Side-chain changes in a minibinder against a TetR-type regulator

The target was the Transcriptional regulator TetR C-terminal Proteobacteria type domain-containing protein of Dictyobacter kobayashii, possibly a single domain of it.

Target sequence: MDVLEHLTLEQAHPAAVLAELPGPRDLQTLRVALTMVAREILSVMMQPEYLALLRIIMAETPRFPQIGQLFKAAVPERGLTILATLLQQAREHKIVAEIDLDAVSHALLGGLLTYALLDVFFAGEDASPVALERADAIVEVMMRALAPAAI

Starting binder sequence: MSEVEELEDRLMEILSKADPEVARLIFEIIDILARLMSHFGDDPEEVIDEIARVIAELIKEEMEKSGEEMSDEEFEALKEAIKELIRAEREEAQ

Co-folded model of the target and the binder:
């Protein structure tokens, strides 16, 4: 068992713990860190509180445009900041390809959101919790984009 | 009276000059945001400050629609009260 995977199983808030650690210095450590954060984000996106906020924002933003700003500040921007920090540290340690890291962050977050929207928010009576290994699969796609060209 | 109820009453007194539906919406959003933030562990103070600023601006705009003006001093006091409410509700959700 990887030490970071063991810490994930024992920690309540993996993203907060990762913020206190040195940034990743190899692709395996980056994969583990992104997986921990992605799982936490997906878990939050499935929360009744997140879905309730999303309903309010979608319904009220046309009448009160500043309400959309609240949603952005509280959830999507926070998630993007965590991902951007990890990826920027990986770039500084020269372990990722030269790729648009902001695009990677948005793609990762967007993939997680799409699962929560389709499987929970829009599913009606067919709603079911999203399996957290869906986050792992999205991270693997991102890792292929992040990996430097072979030899 | 709990700290949350006291803070809500202070904020409702300010909002009594605005549309009651706006007041209800603001309190619902604050409650939901506070509960959501409790799932992240430590909250970044910058996020709480931004949320409080946006809510305070919304309240200021609603009061101005009813002919009320809010001084800069009143605006800062409102923003601080909202920040206190968010923190208090977040702690109760934990």
């Amino acid at each position: 068992m990887d030490v970071l995977e063991h810490l994930t199983l024992e920690q309540a808030h993996p993203a907060a713990v990762l913020a206190e650690l040195p940034g990743p210095r190899d692709l395996q450590t980056l994969r583990v860190a992104l997986t921990m954060v992605a799982r936490e984000i997906l878990s939050v996106m499935m929360q009744p509180e997140y879905l309730a906020l999303l309903r309010i924002i979608m319904a009220e933003t046309p009448r009160f445009p500043q309400i959309g700003q609240l949603f952005k500040a509280a959830v999507p921007e926070r998630g993007l900041t965590i991902l951007a920090t990890l990826l920027q540290q990986a770039r500084e340690h020269k372990i990722v390809a030269e790729i648009d890291l902001d695009a990677v962050s948005h793609a990762l977050l967007g993939g997680l959101l799409t699962y929560a929207l389709l499987d929970v928010f829009f599913a009606g009576e067919d709603a079911s919790p999203v399996a957290l290994e869906r986050a792992d699969a999205i991270v693997e796609v991102m890792m292929r984009a992040l990996a430097p060209a072979a030899i | 009276m709990s700290e949350v109820e006291e803070l809500e009453d202070r904020l409702m007194e300010i909002l009594s000059k605005a549309d009651p539906e706006v007041a209800r919406l603001i309190f619902e959003i604050i409650d939901i945001l506070a509960r959501l933030m409790s799932h992240f562990g430590d909250d970044p103070e910058e996020v709480i400050d931004e949320i409080a600023r946006v809510i305070a601006e919304l309240i200021k705009e609603e009061m101005e629609k009813s002919g009320e003006e809010m001084s800069d001093e009143e605006f800062e006091a409102l923003k601080e009260a909202i920040k206190e409410l968010i923190r208090a509700e977040r702690e109760e959700a934990q």

All structures and binding effects described here were computed, and none was measured.

The first candidate carried Ile32→Val in the binder's second helix, and predicted affinity increased. Valine, one carbon smaller, lay against the target's Glu49, Ala52 and Leu53 just as isoleucine had. It may have fitted more comfortably, though the contacts did not show why. This design became the running best.

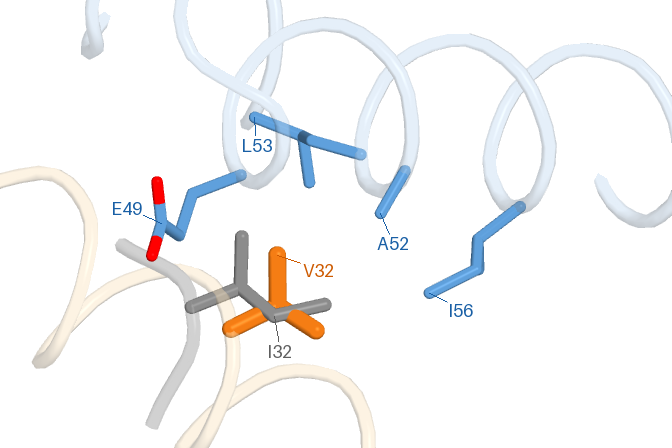
Ile32→Val beside target Glu49, Ala52, Leu53 and Ile56, with the old side chain gray, the new one orange and target residues blue. The close-ups each come from a single predicted structure, whose polar contacts are dashed; the discussion ignores those that don't recur across predictions.

With Glu50→Asp, Val54→Ala and Glu61→Asp in the third helix, computed binding went down. All three shortened a side chain. Val54 had rested on the target's Gln66, Gln69 and Leu70, whereas alanine only grazed Leu70. The aspartates lost a faint touch on target Ala73 and a hydrogen bond to target Gln66, respectively, and the binder shifted. Lost reach was a plausible cause, and the changes were dropped.

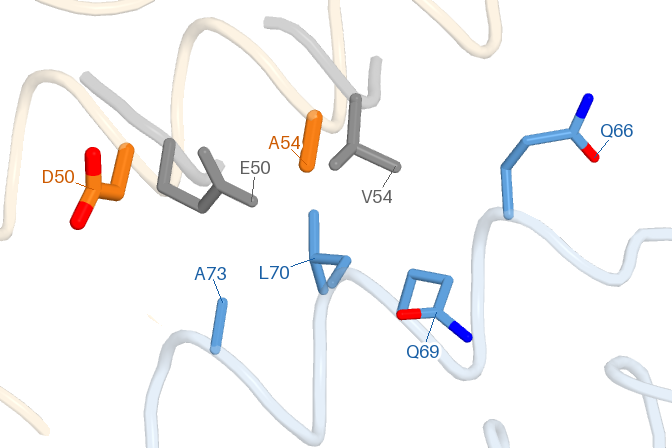
Val54→Ala and Glu50→Asp near target Gln66, Gln69, Leu70 and Ala73.

A candidate combining Arg35→Tyr, Leu58→Asn and Glu62→Gln underperformed badly in silico and was discarded. It could not be placed reliably on the target. Arg35 had formed a salt bridge with target Glu49, while Leu58 had leaned on target Phe64, which Glu62 just brushed. Removing a charge pair or putting a polar amide beside an aromatic ring could each have been costly.

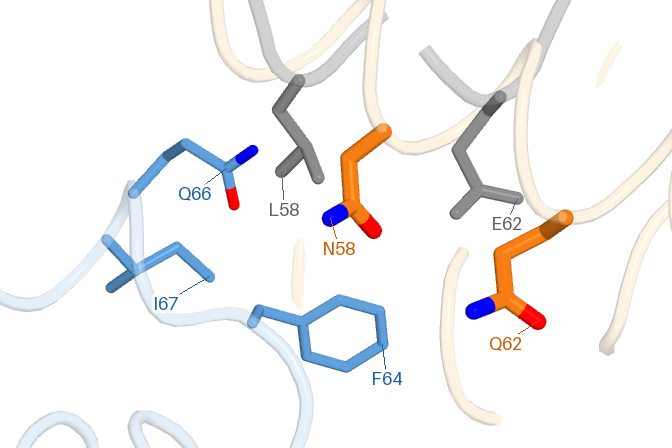
Leu58→Asn and Glu62→Gln near target Phe64, Gln66 and Ile67.

Glu28→Arg, Glu50→Lys and Ile55→Leu were together computed to be favorable. In the second helix, Arg28 kept the contact with target Ile56, and in the third, Leu55 stayed on target Leu70. Lys50 settled against target Ala73, which glutamate had scarcely reached, and formed a salt bridge with target Glu77. That pairing offered a likely explanation, although it was not tested alone. All three changes entered the running best.

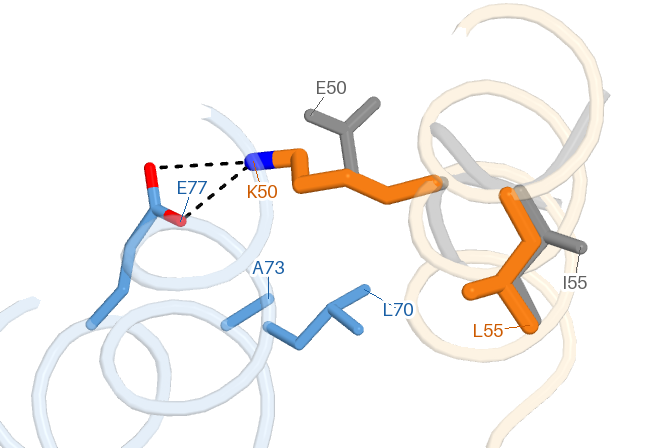
Glu50→Lys and Ile55→Leu near target Leu70, Ala73 and Glu77.

Predicted affinity increased with Ile29→Leu, Val54→Ile, Ala56→Val and Leu58→Phe. Leu29 retained contacts with the target's Ile56 and Leu70, Ile54 remained on its Gln69 and Leu70, and the binder's position 56 had no stable partner on the target before or after. Phe58 kept leucine's contacts with target Phe64 and Gln66 and added Ile67. Larger hydrophobic side chains may have filled this surface better. The set was carried forward.

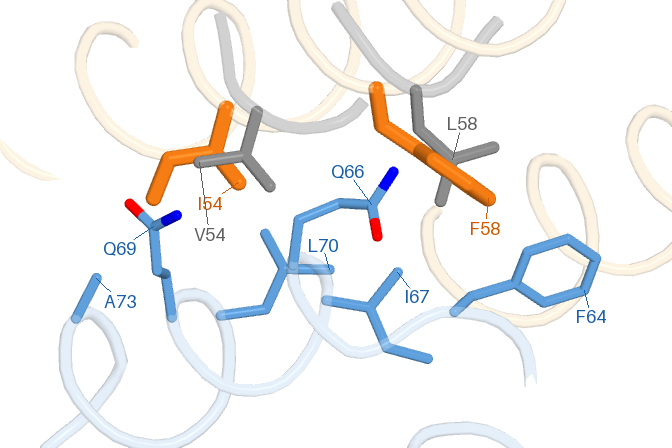
Val54→Ile and Leu58→Phe near target Phe64, Gln66, Ile67, Gln69 and Leu70.

The combination of Leu25→Gln, Val47→Thr, Leu55→Ala and Phe58→His was far inferior by the score, and no dependable binding mode emerged. Leu25 had covered target Glu60 and Phe64, Leu55 had met target Leu70, and Phe58 had sat by target Phe64 and Ile67; Val47 was peripheral. Each replacement was smaller or more polar, which probably eroded the hydrophobic face. The running best stood.

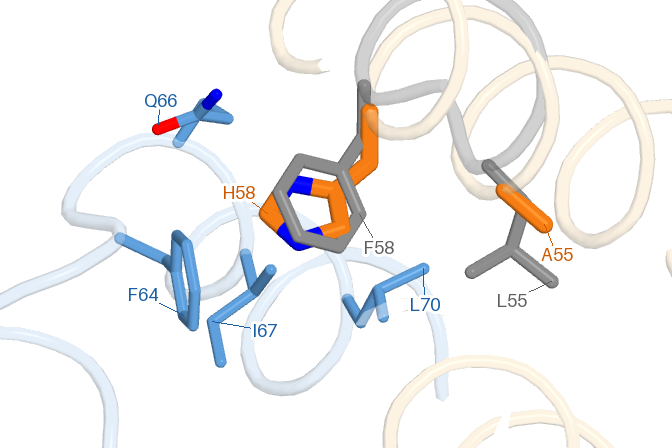
Phe58→His and Leu55→Ala, laid onto the earlier design's pose, near target Phe64, Gln66, Ile67 and Leu70.

For Glu21→Asp, Ile51→Asn and Glu64→Ala, computed binding went down sharply, so none was kept. Asp21 preserved the salt bridge to target Arg63, and the binder's position 64 had no steady target contact either way. Asn51 still touched target Leu70, but an amide is a poor partner for leucine, making it a reasonable suspect. Elsewhere, binder Val32, Leu33 and Phe40 lost their respective contacts with target Glu49, Leu70 and Val44.

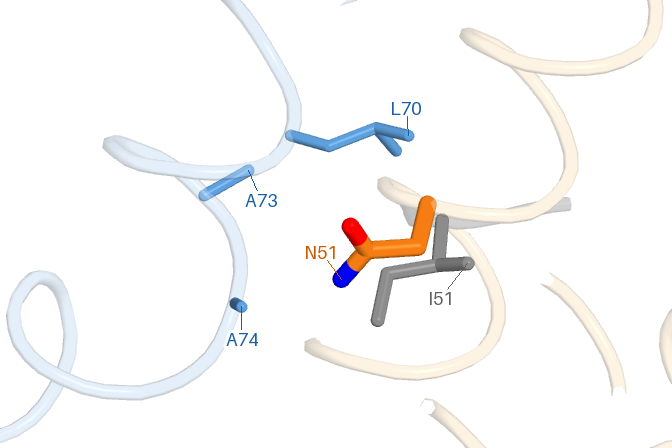
Ile51→Asn near target Leu70, Ala73 and Ala74.

Glu62→Gln on its own left predicted affinity essentially unchanged and was not adopted. Glutamine lay against target Phe64 as glutamate had, so the charge seemed dispensable. This suggested that the earlier loss involving this change owed more to Arg35→Tyr or Leu58→Asn.

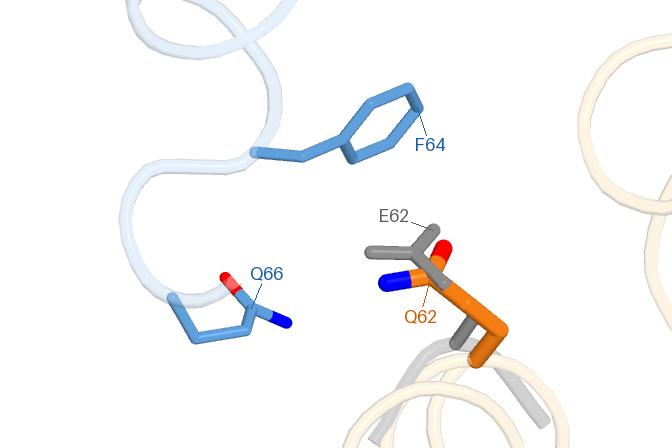
Glu62→Gln near target Phe64 and Gln66.

Val32→Lys, His39→Lys and Phe58→Ser were computed to be strongly unfavorable as a group, and the binder's placement became uncertain. Val32 had nestled among target Glu49, Ala52, Leu53 and Ile56, a largely nonpolar setting for a lysine. His39 had hydrogen-bonded to target Gln47 and Glu49, and serine could hardly replace the ring of Phe58. Any of these could have mattered, and all were rejected.

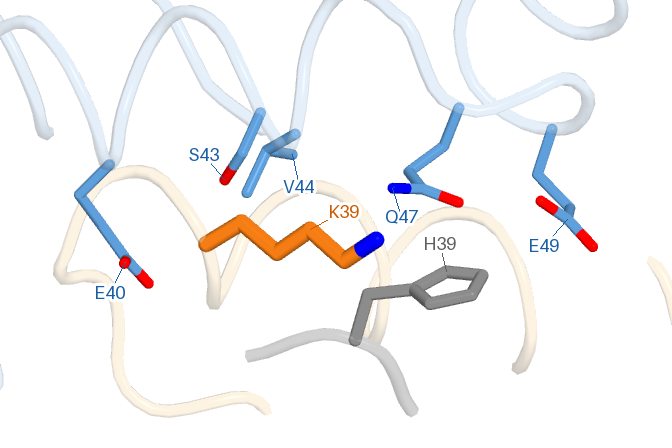
His39→Lys, laid onto the earlier design's pose, near target Val44, Gln47 and Glu49.

Predicted affinity decreased steeply with Leu33→Ile, Asp42→Arg and Phe58→Arg, which gave no trustworthy complex and were set aside. Leu33 had spanned target Leu53 and Leu70. Asp42, in a binder loop, had paired with target Arg78, so arginine there would be expected to repel its former partner. Arg58 also brought a charge to a position that had faced target Phe64 and Ile67.

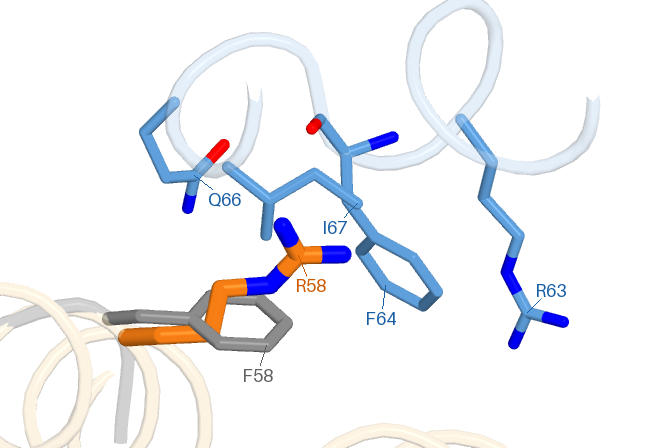
Phe58→Arg, laid onto the earlier design's pose, near target Arg63, Phe64, Gln66 and Ile67.

The single change Glu61→Phe underperformed the running best by a wide margin in silico and was dropped. Glutamate had hydrogen-bonded to target Gln66, and with phenylalanine the model no longer settled on a reliable pose. The ring could not make that bond and may also have been too bulky. Here the loss belonged to one position.

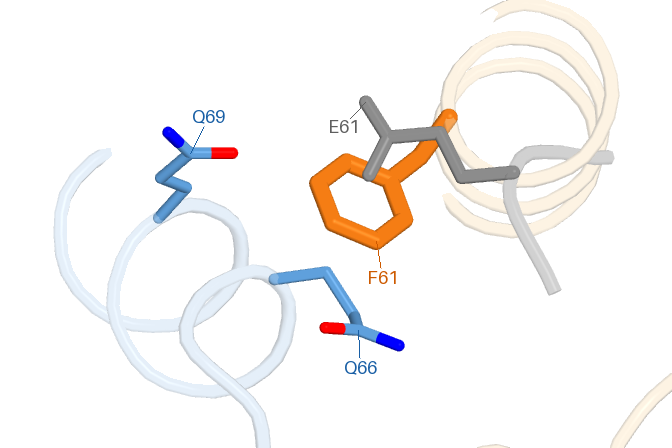
Glu61→Phe near target Gln66 and Gln69.

Computed binding went far down for Leu29→Phe, Leu33→Arg and Glu62→Lys, with no convincing docked arrangement. The two leucines had shared target Leu70 and reached target Ile56 and Leu53, respectively, while Glu62 had touched target Phe64. A rigid ring and a charged group may have been hard to accommodate in that aliphatic patch. The candidate was not retained.

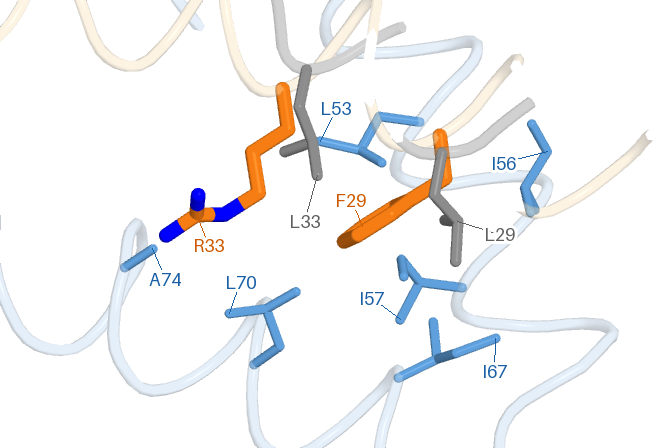
Leu29→Phe and Leu33→Arg near target Leu53, Ile56, Ile67 and Leu70.

Asp9→Glu, in the first helix, was about level with the running best by the score. Neither acid made a lasting target contact. A salt bridge appeared between binder Arg28 and target Glu60, but brought no clear predicted gain, and Asp9 stayed.

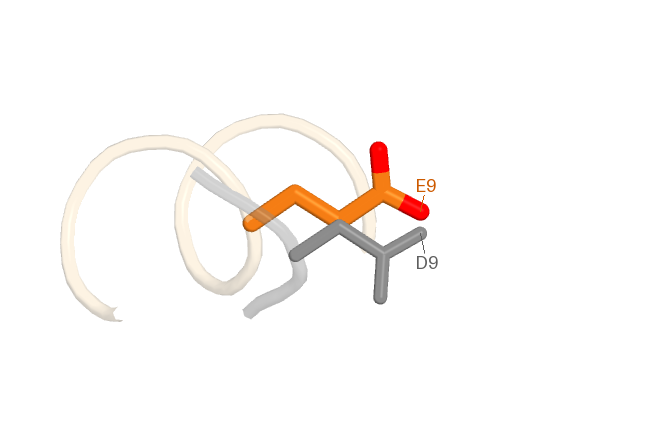
Asp9→Glu, with no target residue close enough to draw.

A candidate with Val32→Ile, Arg35→His and Phe40→Trp was computed to be highly unfavorable and went no further. Ile32 kept valine's partners, although it reversed an earlier predicted gain, and His35 still touched target Glu49. In the binder's loop, Trp40 left target Val44 for Ala74 and Arg78, while binder Leu33 lost target Leu70. Extra bulk may have disturbed the fit.

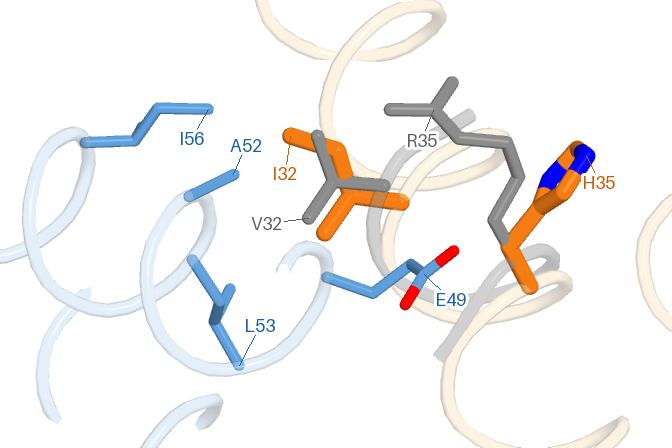
Val32→Ile and Arg35→His near target Glu49, Ala52, Leu53 and Ile56.

Arg28→Lys, Leu29→Tyr, Leu33→Gln and Glu61→Asp together lowered predicted affinity greatly, leaving the pose unresolved. Positions 28, 29 and 33 had covered the target's Ile56, Leu53 and Leu70, where a new hydroxyl and amide would probably lack partners. Aspartate at 61 had already failed to reach target Gln66 in an earlier candidate. The running best was unchanged.

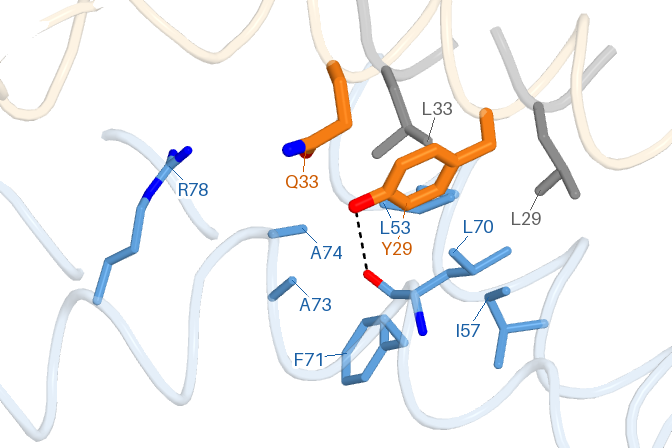
Leu29→Tyr and Leu33→Gln near target Leu53, Ile57, Leu70 and Phe71.

With Arg35→Tyr, Phe40→Leu and Glu61→Thr, the design was markedly inferior by the score and was not kept. Tyr35 still met target Glu49, Leu40 touched target Val44 and additionally Arg78, and Thr61 preserved the hydrogen bond to target Gln66. However, binder His39 lost its packing against target Gln47 and its hydrogen bond to Glu49, and binder Val32 lost target Ala52. These indirect effects may have contributed, but did not clearly account for so large a drop.

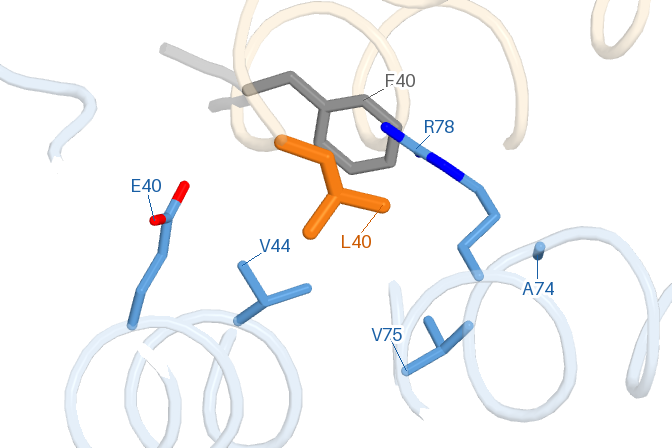
Phe40→Leu near target Val44, Ala74, Val75 and Arg78.

The best design overall was the fifth candidate, carrying Glu28→Arg, Ile29→Leu, Ile32→Val, Glu50→Lys, Val54→Ile, Ile55→Leu, Ala56→Val and Leu58→Phe. It far outperformed the starting binder in silico, and its interface was predicted with confidence.

Final binder sequence: MSEVEELEDRLMEILSKADPEVARLIFRLIDVLARLMSHFGDDPEEVIDKIARILVEFIKEEMEKSGEEMSDEEFEALKEAIKELIRAEREEAQ

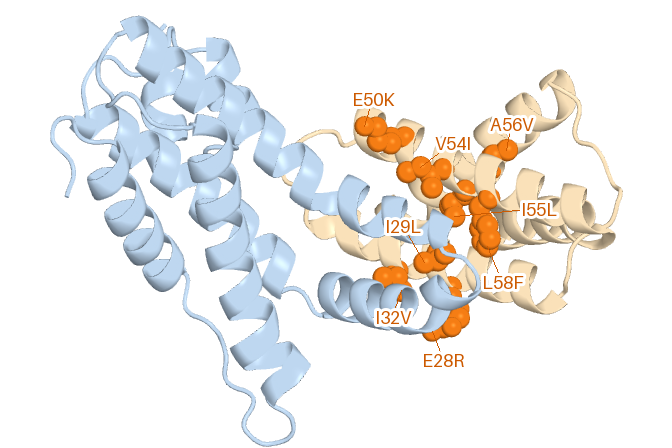
The whole final complex, with the target pale blue, the binder pale orange and side chains that differ from the start as orange spheres.

The predictions favored a hydrophobic face across the binder's second and third helices. Binder Leu29, Val32, Leu33, Ile51, Ile54 and Leu55 supplied aliphatic cover for the patch formed by target Leu53, Ile56 and Leu70, with valine preferred to isoleucine at 32. Binder Val22, Leu25 and Phe58 gathered around target Phe64, while binder Leu36 met target Tyr50 and binder Phe40 met target Val44.

Around that face, the predictions favored complementary polar groups: an acid at binder 21 for target Arg63, Asp42 for target Arg78, Lys50 for target Glu77, His39 for target Gln47 and Glu49, and a hydrogen-bonding side chain such as Glu61 for target Gln66. They disfavored phenylalanine at binder 61, along with combinations that shrank the third helix's contact residues, put polar or charged groups into the hydrophobic face, or placed aromatic rings at 29 or 35. Because most changes came in groups, the preferences at 32 and 61 had the most direct support.